# Designing a minibinder for molybdopterin synthase

How does a small protein grip a surface where exposed backbone, greasy side chains and charges lie side by side? Backbone needs hydrogen-bond partners, nonpolar groups favor burial, and charges are costly to take out of water. This site on the catalytic subunit of bacterial molybdopterin synthase poses all three problems. Every structure and outcome here is computed by a prediction model, and real binding may differ.

Target sequence: MGEASSKITAKTGADDMIEITECPLSPERVIAKVRSSDCGCVVTYIGLIRNCSEGKPVLSVEYRDPNEDAKNQLQKIADEAKQQWQISHMAISHRIGKLSIGEINLVIAVASAHRIEGFNACQYAVDQFKQRLPTKKLETYQDGSANKRV

Starting binder: GDNDKDYKTFEHEGYKITVYPSGIPIVLPLNNDDDDYDYMIMTFDYDDDDDDVEFAFKSKNGIDMLKVPKAIIKYLLRLLQ

The predicted pose of the binder on its target:
């Protein structure tokens, strides 16, 4: 009777469509989350850390999620995209912590039957991510200055 | 020689294309000078009638298009089997 194995209640985060992680992102793994045999199209955004921002050479970028709310905000963006376009799945992975130039900070993958819905939904998610700023961003420049944005 | 069973790569028209055993290609520019790109958007080919897979990339100069023959991707995927 005590085999109500509550240890089985692990709602494994490995299958989450929305991921916040300090680990390096793999676009291939994010695409794999949304790919299925009945979808003809996956549209993917890969966001890289640029070497120049605000007209200044960048040294590093740090993302923080102090209120632990970024995952919820990204989920809302994904839900909004699914309500506006006929897509099958959307996965969003965002890397937090300190990132170097050329590292990937955001991957969005959208599976759909046709590419136009995938492009529209992916573009929406990118635009909303940049507009809502789900994480706090700190850019450090080579001249020693810093730019903190929410 | 330098074949890794985890993935295969090839260069095509200024891009590095990596194919994984899942059949998923990842396309990145060979000259990834970070000042040229803020982000990239890629698509997979969904239509068996086309001979090419199309990839679209957002650069600071607009949208770049790359067509890759399906035969090359299929060949690389077979090497991973």
């Amino acid at each position: 009777m005590g085999e109500a194995s509550s240890k089985i209640t692990a709602k494994t985060g490995a299958d989450d469509m929305i991921e916040i992680t300090e680990c390096p992102l793999s676009p291939e793994r994010v695409i794999a989350k949304v790919r299925s045999s009945d979808c003809g199209c996956v549209v993917t955004y890969i966001g890289l850390i640029r070497n120049c921002s605000e007209g200044k050479p960048v040294l590093s970028v740090e993302y923080r999620d102090p209120n632990e709310d970024a995952k919820n905000q990204l989920q809302k963006i994904a839900d909004e995209a699914k309500q506006q376009w006929q897509i099958s799945h959307m996965a969003i992975s965002h890397r937090i912590g300190k990132l170097s130039i050329g590292e990937i900070n955001l991957v969005i993958a959208v599976a759909s039957a046709h590419r136009i819905e995938g492009f529209n939904a992916c573009q929406y998610a990118v635009d909303q991510f940049k507009q809502r700023l789900p994480t706090k961003k700190l850019e450090t420049y080579q001249d020693g200055s810093a730019n903190k944005r929410v | 020689g330098d074949n890794d069973k985890d993935y295969k790569t090839f260069e095509h028209e200024g891009y590095k294309i990596t194919v994984y055993p899942s059949g998923i290609p990842i396309v990145l520019p060979l000259n990834n000078d970070d000042d040229d790109y803020d982000y990239m958007i890629m698509t997979f080919d969904y239509d068996d009638d086309d001979d090419d897979v199309e990839f679209a990339f957002k650069s600071k100069n607009g949208i770049d298009m790359l067509k890759v023959p399906k035969a090359i991707i299929k060949y690389l995927l077979r090497l991973l089997q």

The 81-residue binder begins with one strand paired along the target's V42, T44 and I46. Each round changes the template, meaning the best design so far. All changes are in the binder, and target residues are identified as such.

## The paired strand and the helix beside it

Q: Round 1 changes M to L at position 42 and E to I at position 54. M42 pairs backbones with target T44, and E54 forms a salt bridge with target R115. How does predicted affinity respond?

A: It falls, and the model cannot place the binder reliably. Isoleucine cannot form the salt bridge, which may matter, though the branched leucine could also contribute. The template stays.

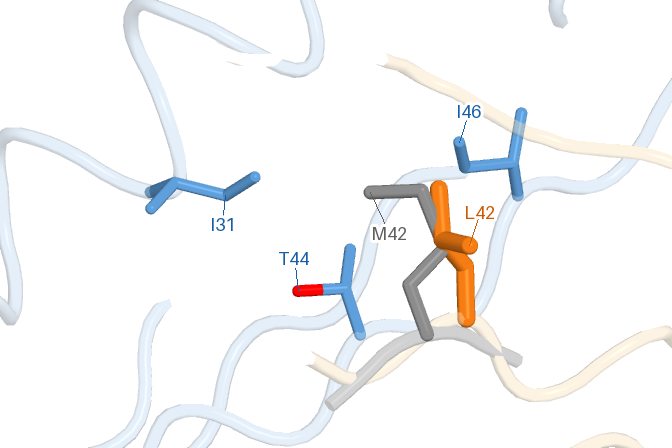
M to L at position 42 near target I31, T44 and I46, with the old side chain gray, the new one orange and target residues blue. Each close-up shows one of several predicted models, with close polar atoms joined by dashes; some don't hold up in repeat predictions, and the text doesn't count them.

Q: Round 2 changes M to Q at position 40 and Y to Q at position 46. M40 pairs backbones with target I46, while Y46 grazes target G40. Might this loosen the binder's hold?

A: No, the predicted hold is about the same, and the template stays. Q40 only brushes target T44, Y45 and I46, and Q46 brushes target C39 and G40. Binder L28 now rests against target I46, perhaps offsetting the lost pairing.

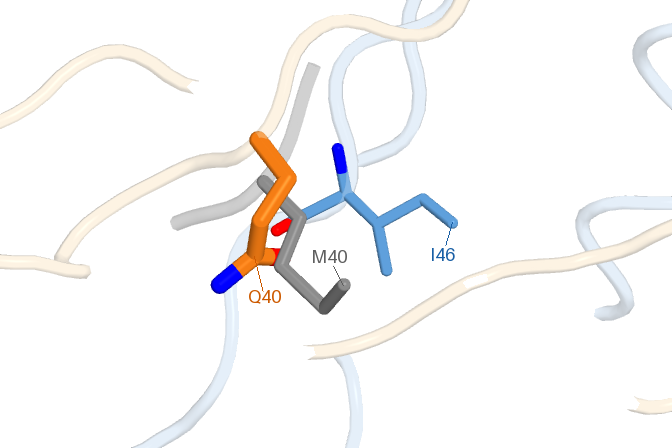
M to Q at position 40, beside target I46.

Q: Round 3 changes Y to L at position 20, I to V at position 24 and E to L at position 54. Y20 lies against target E28, I24 against target E28, I31, A32 and R35, and E54 bridges to target R115. Does this reduce binding?

A: Yes, predicted binding drops, with no dependable pose, so the changes are discarded. Smaller side chains may cover the target helix less well, and the salt bridge is again impossible.

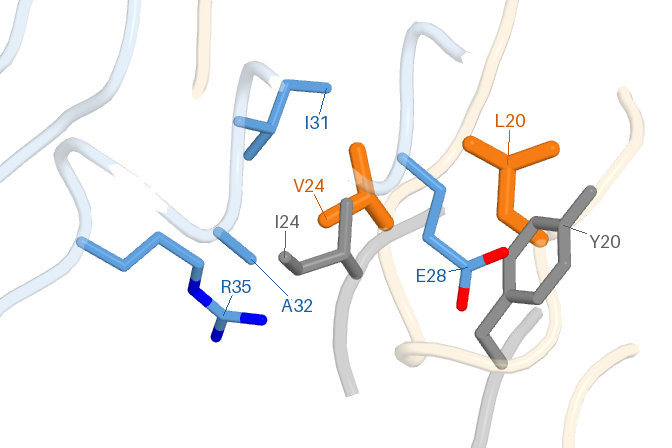
I to V at position 24 and Y to L at position 20, with target E28, I31, A32 and R35.

Q: Round 4 changes S to Y at position 22 and I to V at position 24. S22 hydrogen-bonds to target E28 and, through backbone, to target R35, while I24 covers the same helix. Good idea or bad?

A: Bad, by prediction: binding drops, the placement is uncertain and the template stays. Tyrosine may be too bulky for serine's spot, or valine too short for isoleucine's.

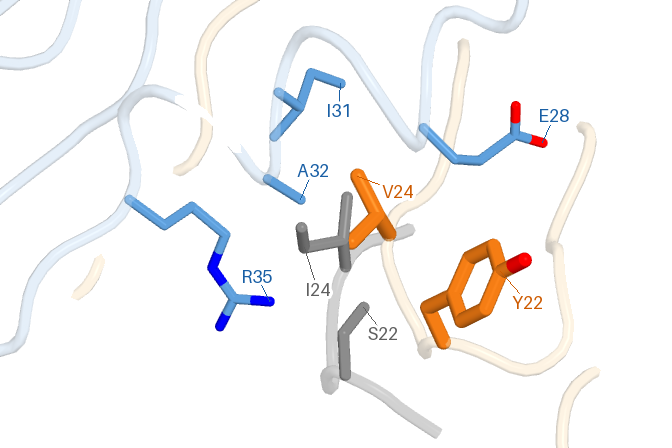
I to V at position 24 and S to Y at position 22, with target E28, I31, A32 and R35.

## The strand and its flanking charges

Q: Round 5 changes T to E at position 43, F to D at position 44 and D to L at position 45. T43 touches target V43 and F119. F44 touches target I31 and V42, pairing backbones with V42, and D45 skims target G40. What happens to predicted affinity?

A: It rises, and this design becomes the template. E43 forms a salt bridge with target R35, and D44 forms one with target R115. L45 nestles against target R35, G40 and C41 and pairs backbones with G40.

The strand also slips by one residue: target V42 now pairs with binder position 43, and target T44 with position 41. Because neighboring side chains in a strand point opposite ways, this shift swaps the surfaces they face. Charge matching and the new alignment probably help, but no single change can take the credit.

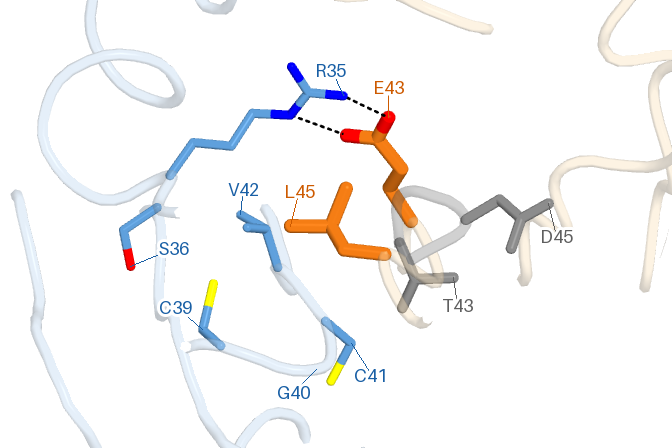
D to L at position 45 and T to E at position 43, with the old binder laid onto the new pose near target R35, G40, C41 and V42.

Q: Round 6 changes I to V at position 41 and Y to N at position 46. I41 pairs backbones with target T44. Y46 lies on target G40 and hydrogen-bonds to the backbone of target A113. Might the hold weaken?

A: No, the predicted hold becomes much firmer, and both changes enter the template. V41 keeps the pairing, while N46 only grazes target G40. The contacts do not explain so large a gain, though smaller side chains might let the strand settle more comfortably.

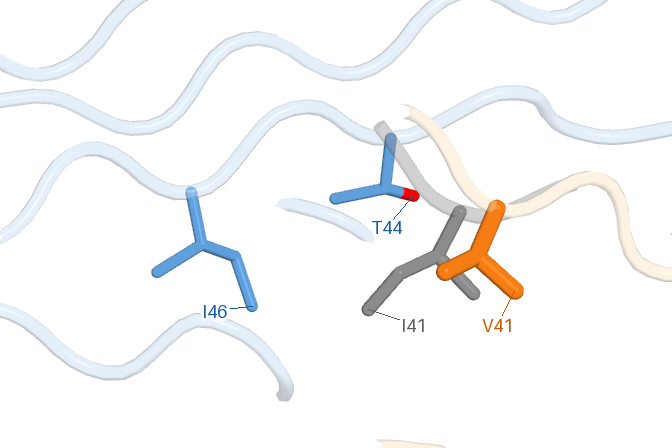
I to V at position 41, beside target T44 and I46.

Q: Round 7 changes D to E at position 38 and K to M at position 58. D38 touches and hydrogen-bonds to target Y45 and forms salt bridges with target R50 and K130. K58 leans on target F119. Does binding decline?

A: Yes, predicted binding declines, and the template stays. E38 still reaches target Y45 and K130 but loses the hydrogen bond and the R50 bridge. M58 still meets target F119. The longer acid may fit less well, although losing lysine's charge could also count.

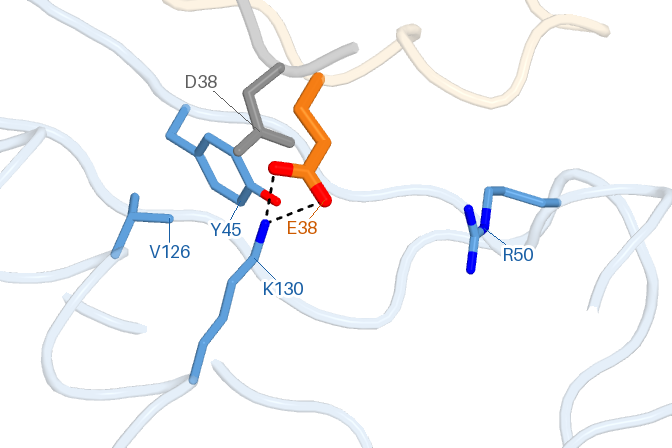
D to E at position 38, among target Y45, R50, V126 and K130.

Q: Round 8 changes D to E at position 35 and E to Y at position 43. D35 brushes target R50, while E43 bridges to target R35 and pairs backbones with target V42. Good move or bad?

A: Bad: predicted binding drops sharply, and neither change is kept. E35 only skims target R50 and C52. Y43 keeps the pairing and touches target I31, and binder I63 gains target F119. However, the salt bridge is gone and binder I24 loses target R35, suggesting that extra nonpolar contact cannot replace the charge pair.

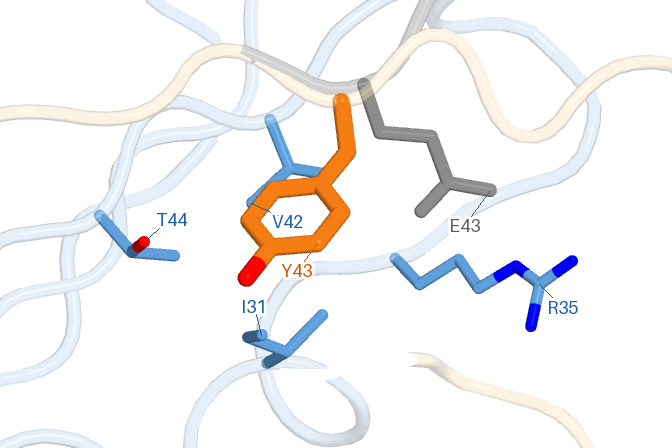
E to Y at position 43, with target I31, R35, V42 and T44.

Q: Round 9 changes I to T at position 24, L to G at position 28 and V to R at position 41. I24 covers target E28, I31, A32 and R35, L28 grazes target I46, and V41 pairs with target T44. Describe the predicted effect.

A: Predicted affinity falls steeply and no trustworthy pose emerges, so the template stays. Threonine offers less nonpolar surface, glycine can destabilize a strand, and arginine brings bulk and charge to the pairing. Any of these could be responsible.

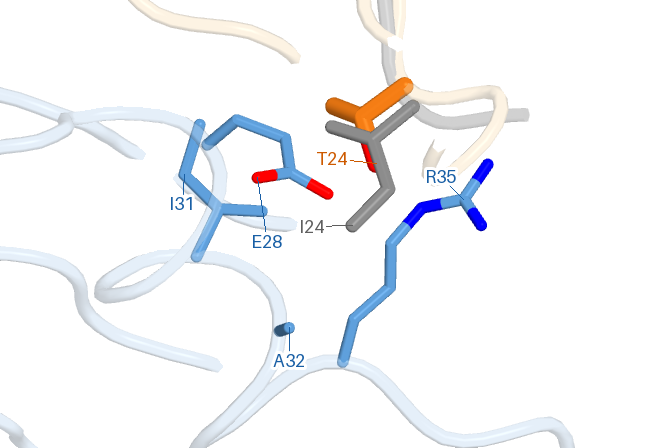
I to T at position 24, with the variant laid onto the earlier pose near target E28, I31, A32 and R35.

## The surface around target F119

Q: Round 10 changes D to N at position 36 and M to A at position 42. D36 brushes target R50, and M42 contacts target C41, V43, R115 and F119. Might this cost the binder some grip?

A: No, the predicted grip is firmer, and this design becomes the template. N36 has no lasting target contact, and A42 touches only target R115 and F119. Alanine may relieve crowding, or removing a charge from an acidic loop may help.

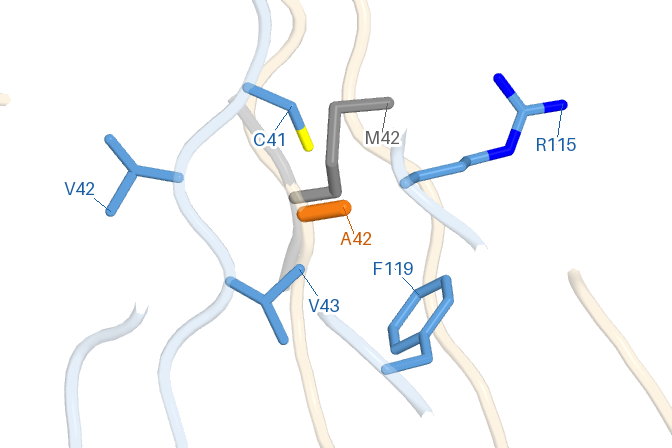
M to A at position 42, with target C41, V42, V43, R115 and F119.

Q: Round 11 changes Y to A at position 37 and M to K at position 40. Y37 rests on target I49 and R50, while M40 sits among target V43, Y45, F119, C122 and Q123. Is binding reduced?

A: Yes, the model expects weaker binding, and the template stays. A37 merely grazes target R50. K40 loses target V43 but hydrogen-bonds to target Q123, and binder D38 regains its hydrogen bond to target Y45. These gains apparently cannot repay losing the ring and placing a charge in a largely nonpolar pocket.

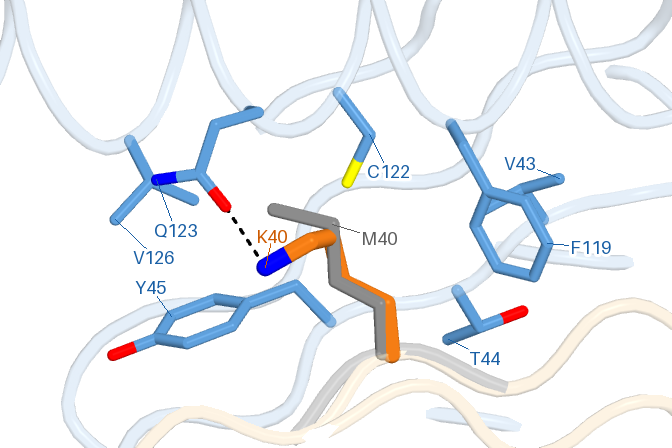
M to K at position 40, among target V43, Y45, F119, C122 and Q123.

Q: Round 12 changes Y to F at position 20 and M to K at position 40. Y20 lies against target E28, and M40 fills the pocket beside target F119. Good idea or bad?

A: Bad: predicted binding plunges, the pose is unresolved and the template stays. Since K40 allowed a defined pose in round 11, the hydroxyl of Y20 may matter, though neither change is tested alone.

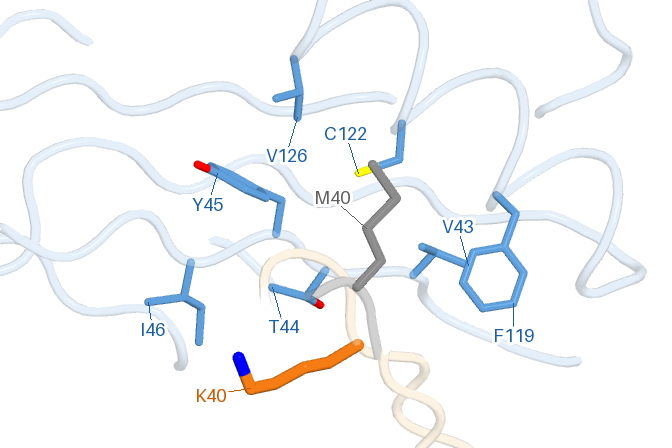
M to K at position 40, with target V43, Y45, F119 and C122.

Q: Round 13 changes D to E at position 34 and A to M at position 56. D34 skims target R50 and C52, and A56 touches target F119. How does predicted affinity change?

A: It holds about steady, so the template stays. E34 makes a backbone hydrogen bond with target R50, M56 reaches target R115 as well as F119, and binder D38 hydrogen-bonds to target Y45. These additions may be too exposed or flexible to contribute much.

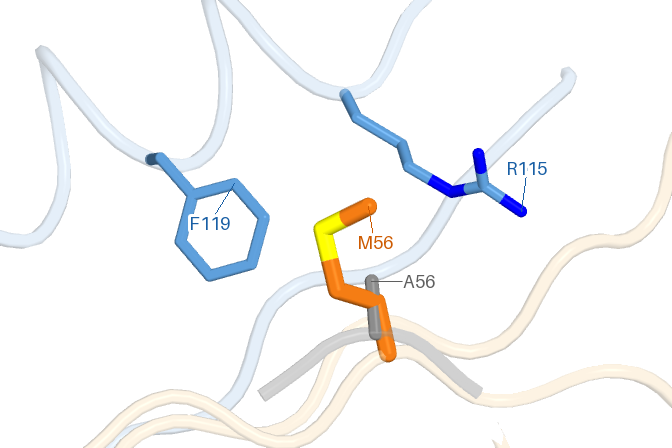
A to M at position 56, beside target R115 and F119.

## The strand ends and surrounding loops

Q: Round 14 changes E to T at position 43 and N to D at position 46. E43 bridges to target R35 and pairs with target V42, while N46 now rests on target G40. Might the hold suffer?

A: Yes, the predicted hold is greatly reduced, and the template stays. T43 keeps only the backbone pairing, D46 makes no stable contact, and binder L45 loses its snug fit against target G40. As in round 8, a large drop accompanies loss of the R35 bridge, though the new charge at position 46 may contribute.

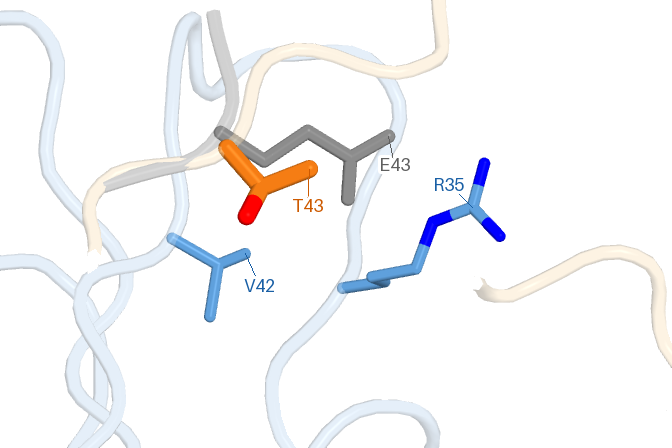
E to T at position 43, with target R35 and V42.

Q: Round 15 changes D to Q at position 34 and K to H at position 58. D34 brushes target R50 and C52, and K58 leans on target F119. Does this reduce binding?

A: Yes, predicted binding is much lower, and the changes are dropped. Q34 has no persistent contact, and H58 trades target F119 for a hydrogen bond to target Q123. Binder D38 touches and hydrogen-bonds to target Y45. The contacts hardly explain the size of the fall, though both rounds replacing K58 fare worse.

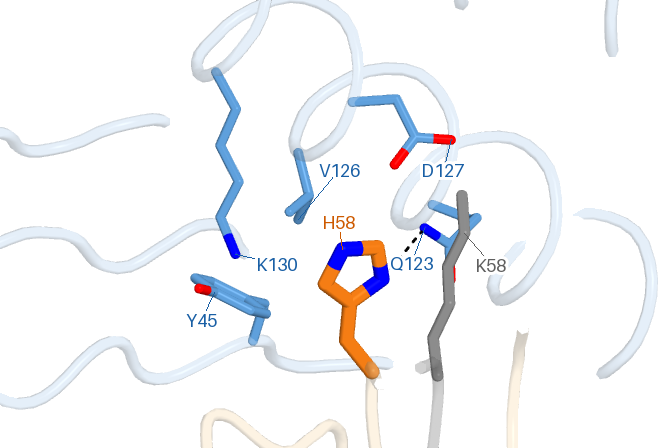
K to H at position 58, with the old binder laid onto the new pose near target Y45, Q123, D127 and K130.

Q: Round 16 changes S to Y at position 22 and D to Y at position 34. S22 hydrogen-bonds to target E28, and D34 grazes target R50 and C52. Good move or bad?

A: Bad: predicted binding drops heavily, and the template stays. The binder adopts a different pose, with Y34 against target P27, I46 and I104. Y22 makes a backbone hydrogen bond with target R35, but the bond to E28 is lost. The added rings may favor this poorer arrangement or obstruct the earlier one.

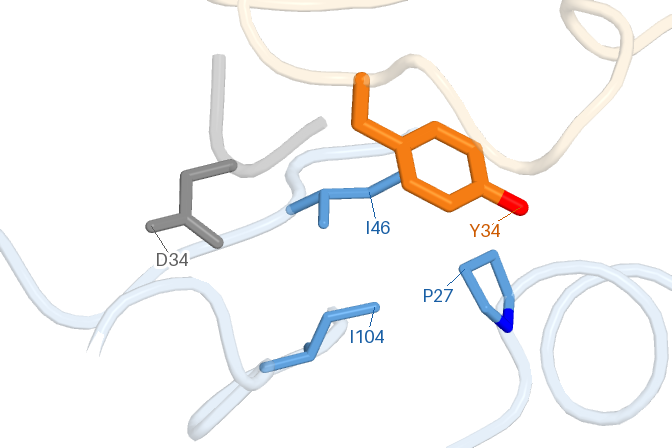
D to Y at position 34, with the old binder laid onto the new pose near target P27, I46 and I104.

Q: Round 17 changes I to F at position 26, D to Y at position 38 and V to H at position 41. I26 touches target P27 and E28, D38 bridges to target K130, and V41 pairs with target T44. Describe the predicted effect.

A: Predicted affinity falls sharply, the binder's position is in doubt and the template stays. Three rings replace compact side chains and an acid is removed, so crowding and lost charge pairing are both plausible causes.

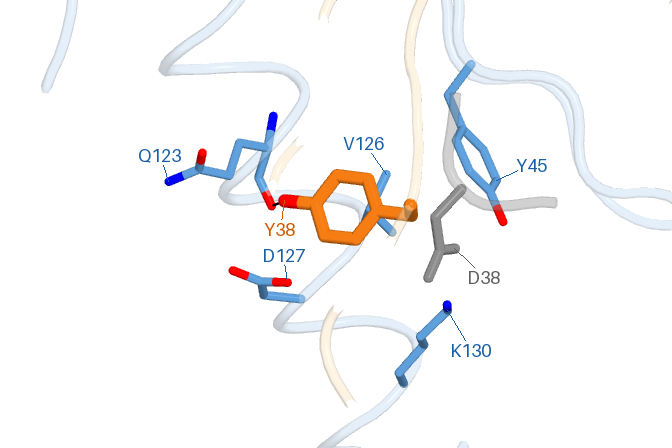
D to Y at position 38, near target Y45, Q123, D127 and K130.

## What this target wants

The best design comes from round 10 and carries N36, V41, A42, E43, D44, L45 and N46. Its predicted binding is far better than that of the starting binder, and its modelled interface is confident.

Final binder: GDNDKDYKTFEHEGYKITVYPSGIPIVLPLNNDDDNYDYMVAEDLNDDDDDDVEFAFKSKNGIDMLKVPKAIIKYLLRLLQ

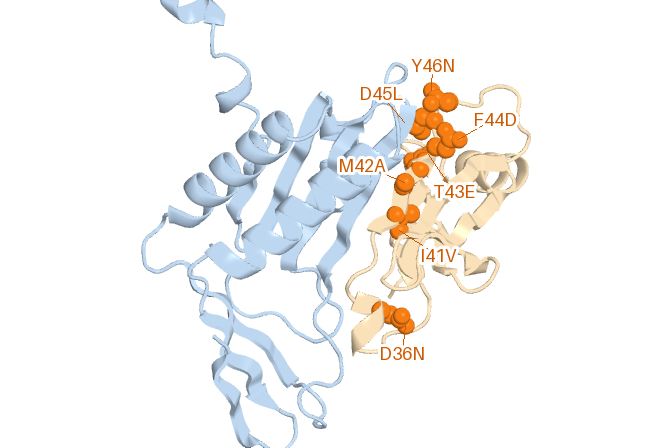
The final complex, with the target pale blue, the binder pale orange and side chains that differ from the start as orange spheres.

The predictions favor a binder strand whose positions 41, 43 and 45 pair with target T44, V42 and G40. Along it, they favor nonpolar M40 in the pocket by target F119, compact V41 and A42, acidic E43 facing target R35, nonpolar L45 and neutral N46. D44 is retained, but its salt bridge is not among the final contacts.

Around the strand, the favored design keeps Y20, small polar S22 and nonpolar I24 and I26 against the target helix bearing E28. It also keeps aromatic Y37 on target I49 and R50, short acidic D38 by target K130, and A56 and K58 at target F119.

Because changes always come in groups, these preferences are inferences. The predictions argue against removing the acid at position 43, putting lysine at 40, adding bulk at 22 or 41, shrinking I24, or replacing Y20 or K58. They reward a well-aligned strand with matched charges more than added contacts alone.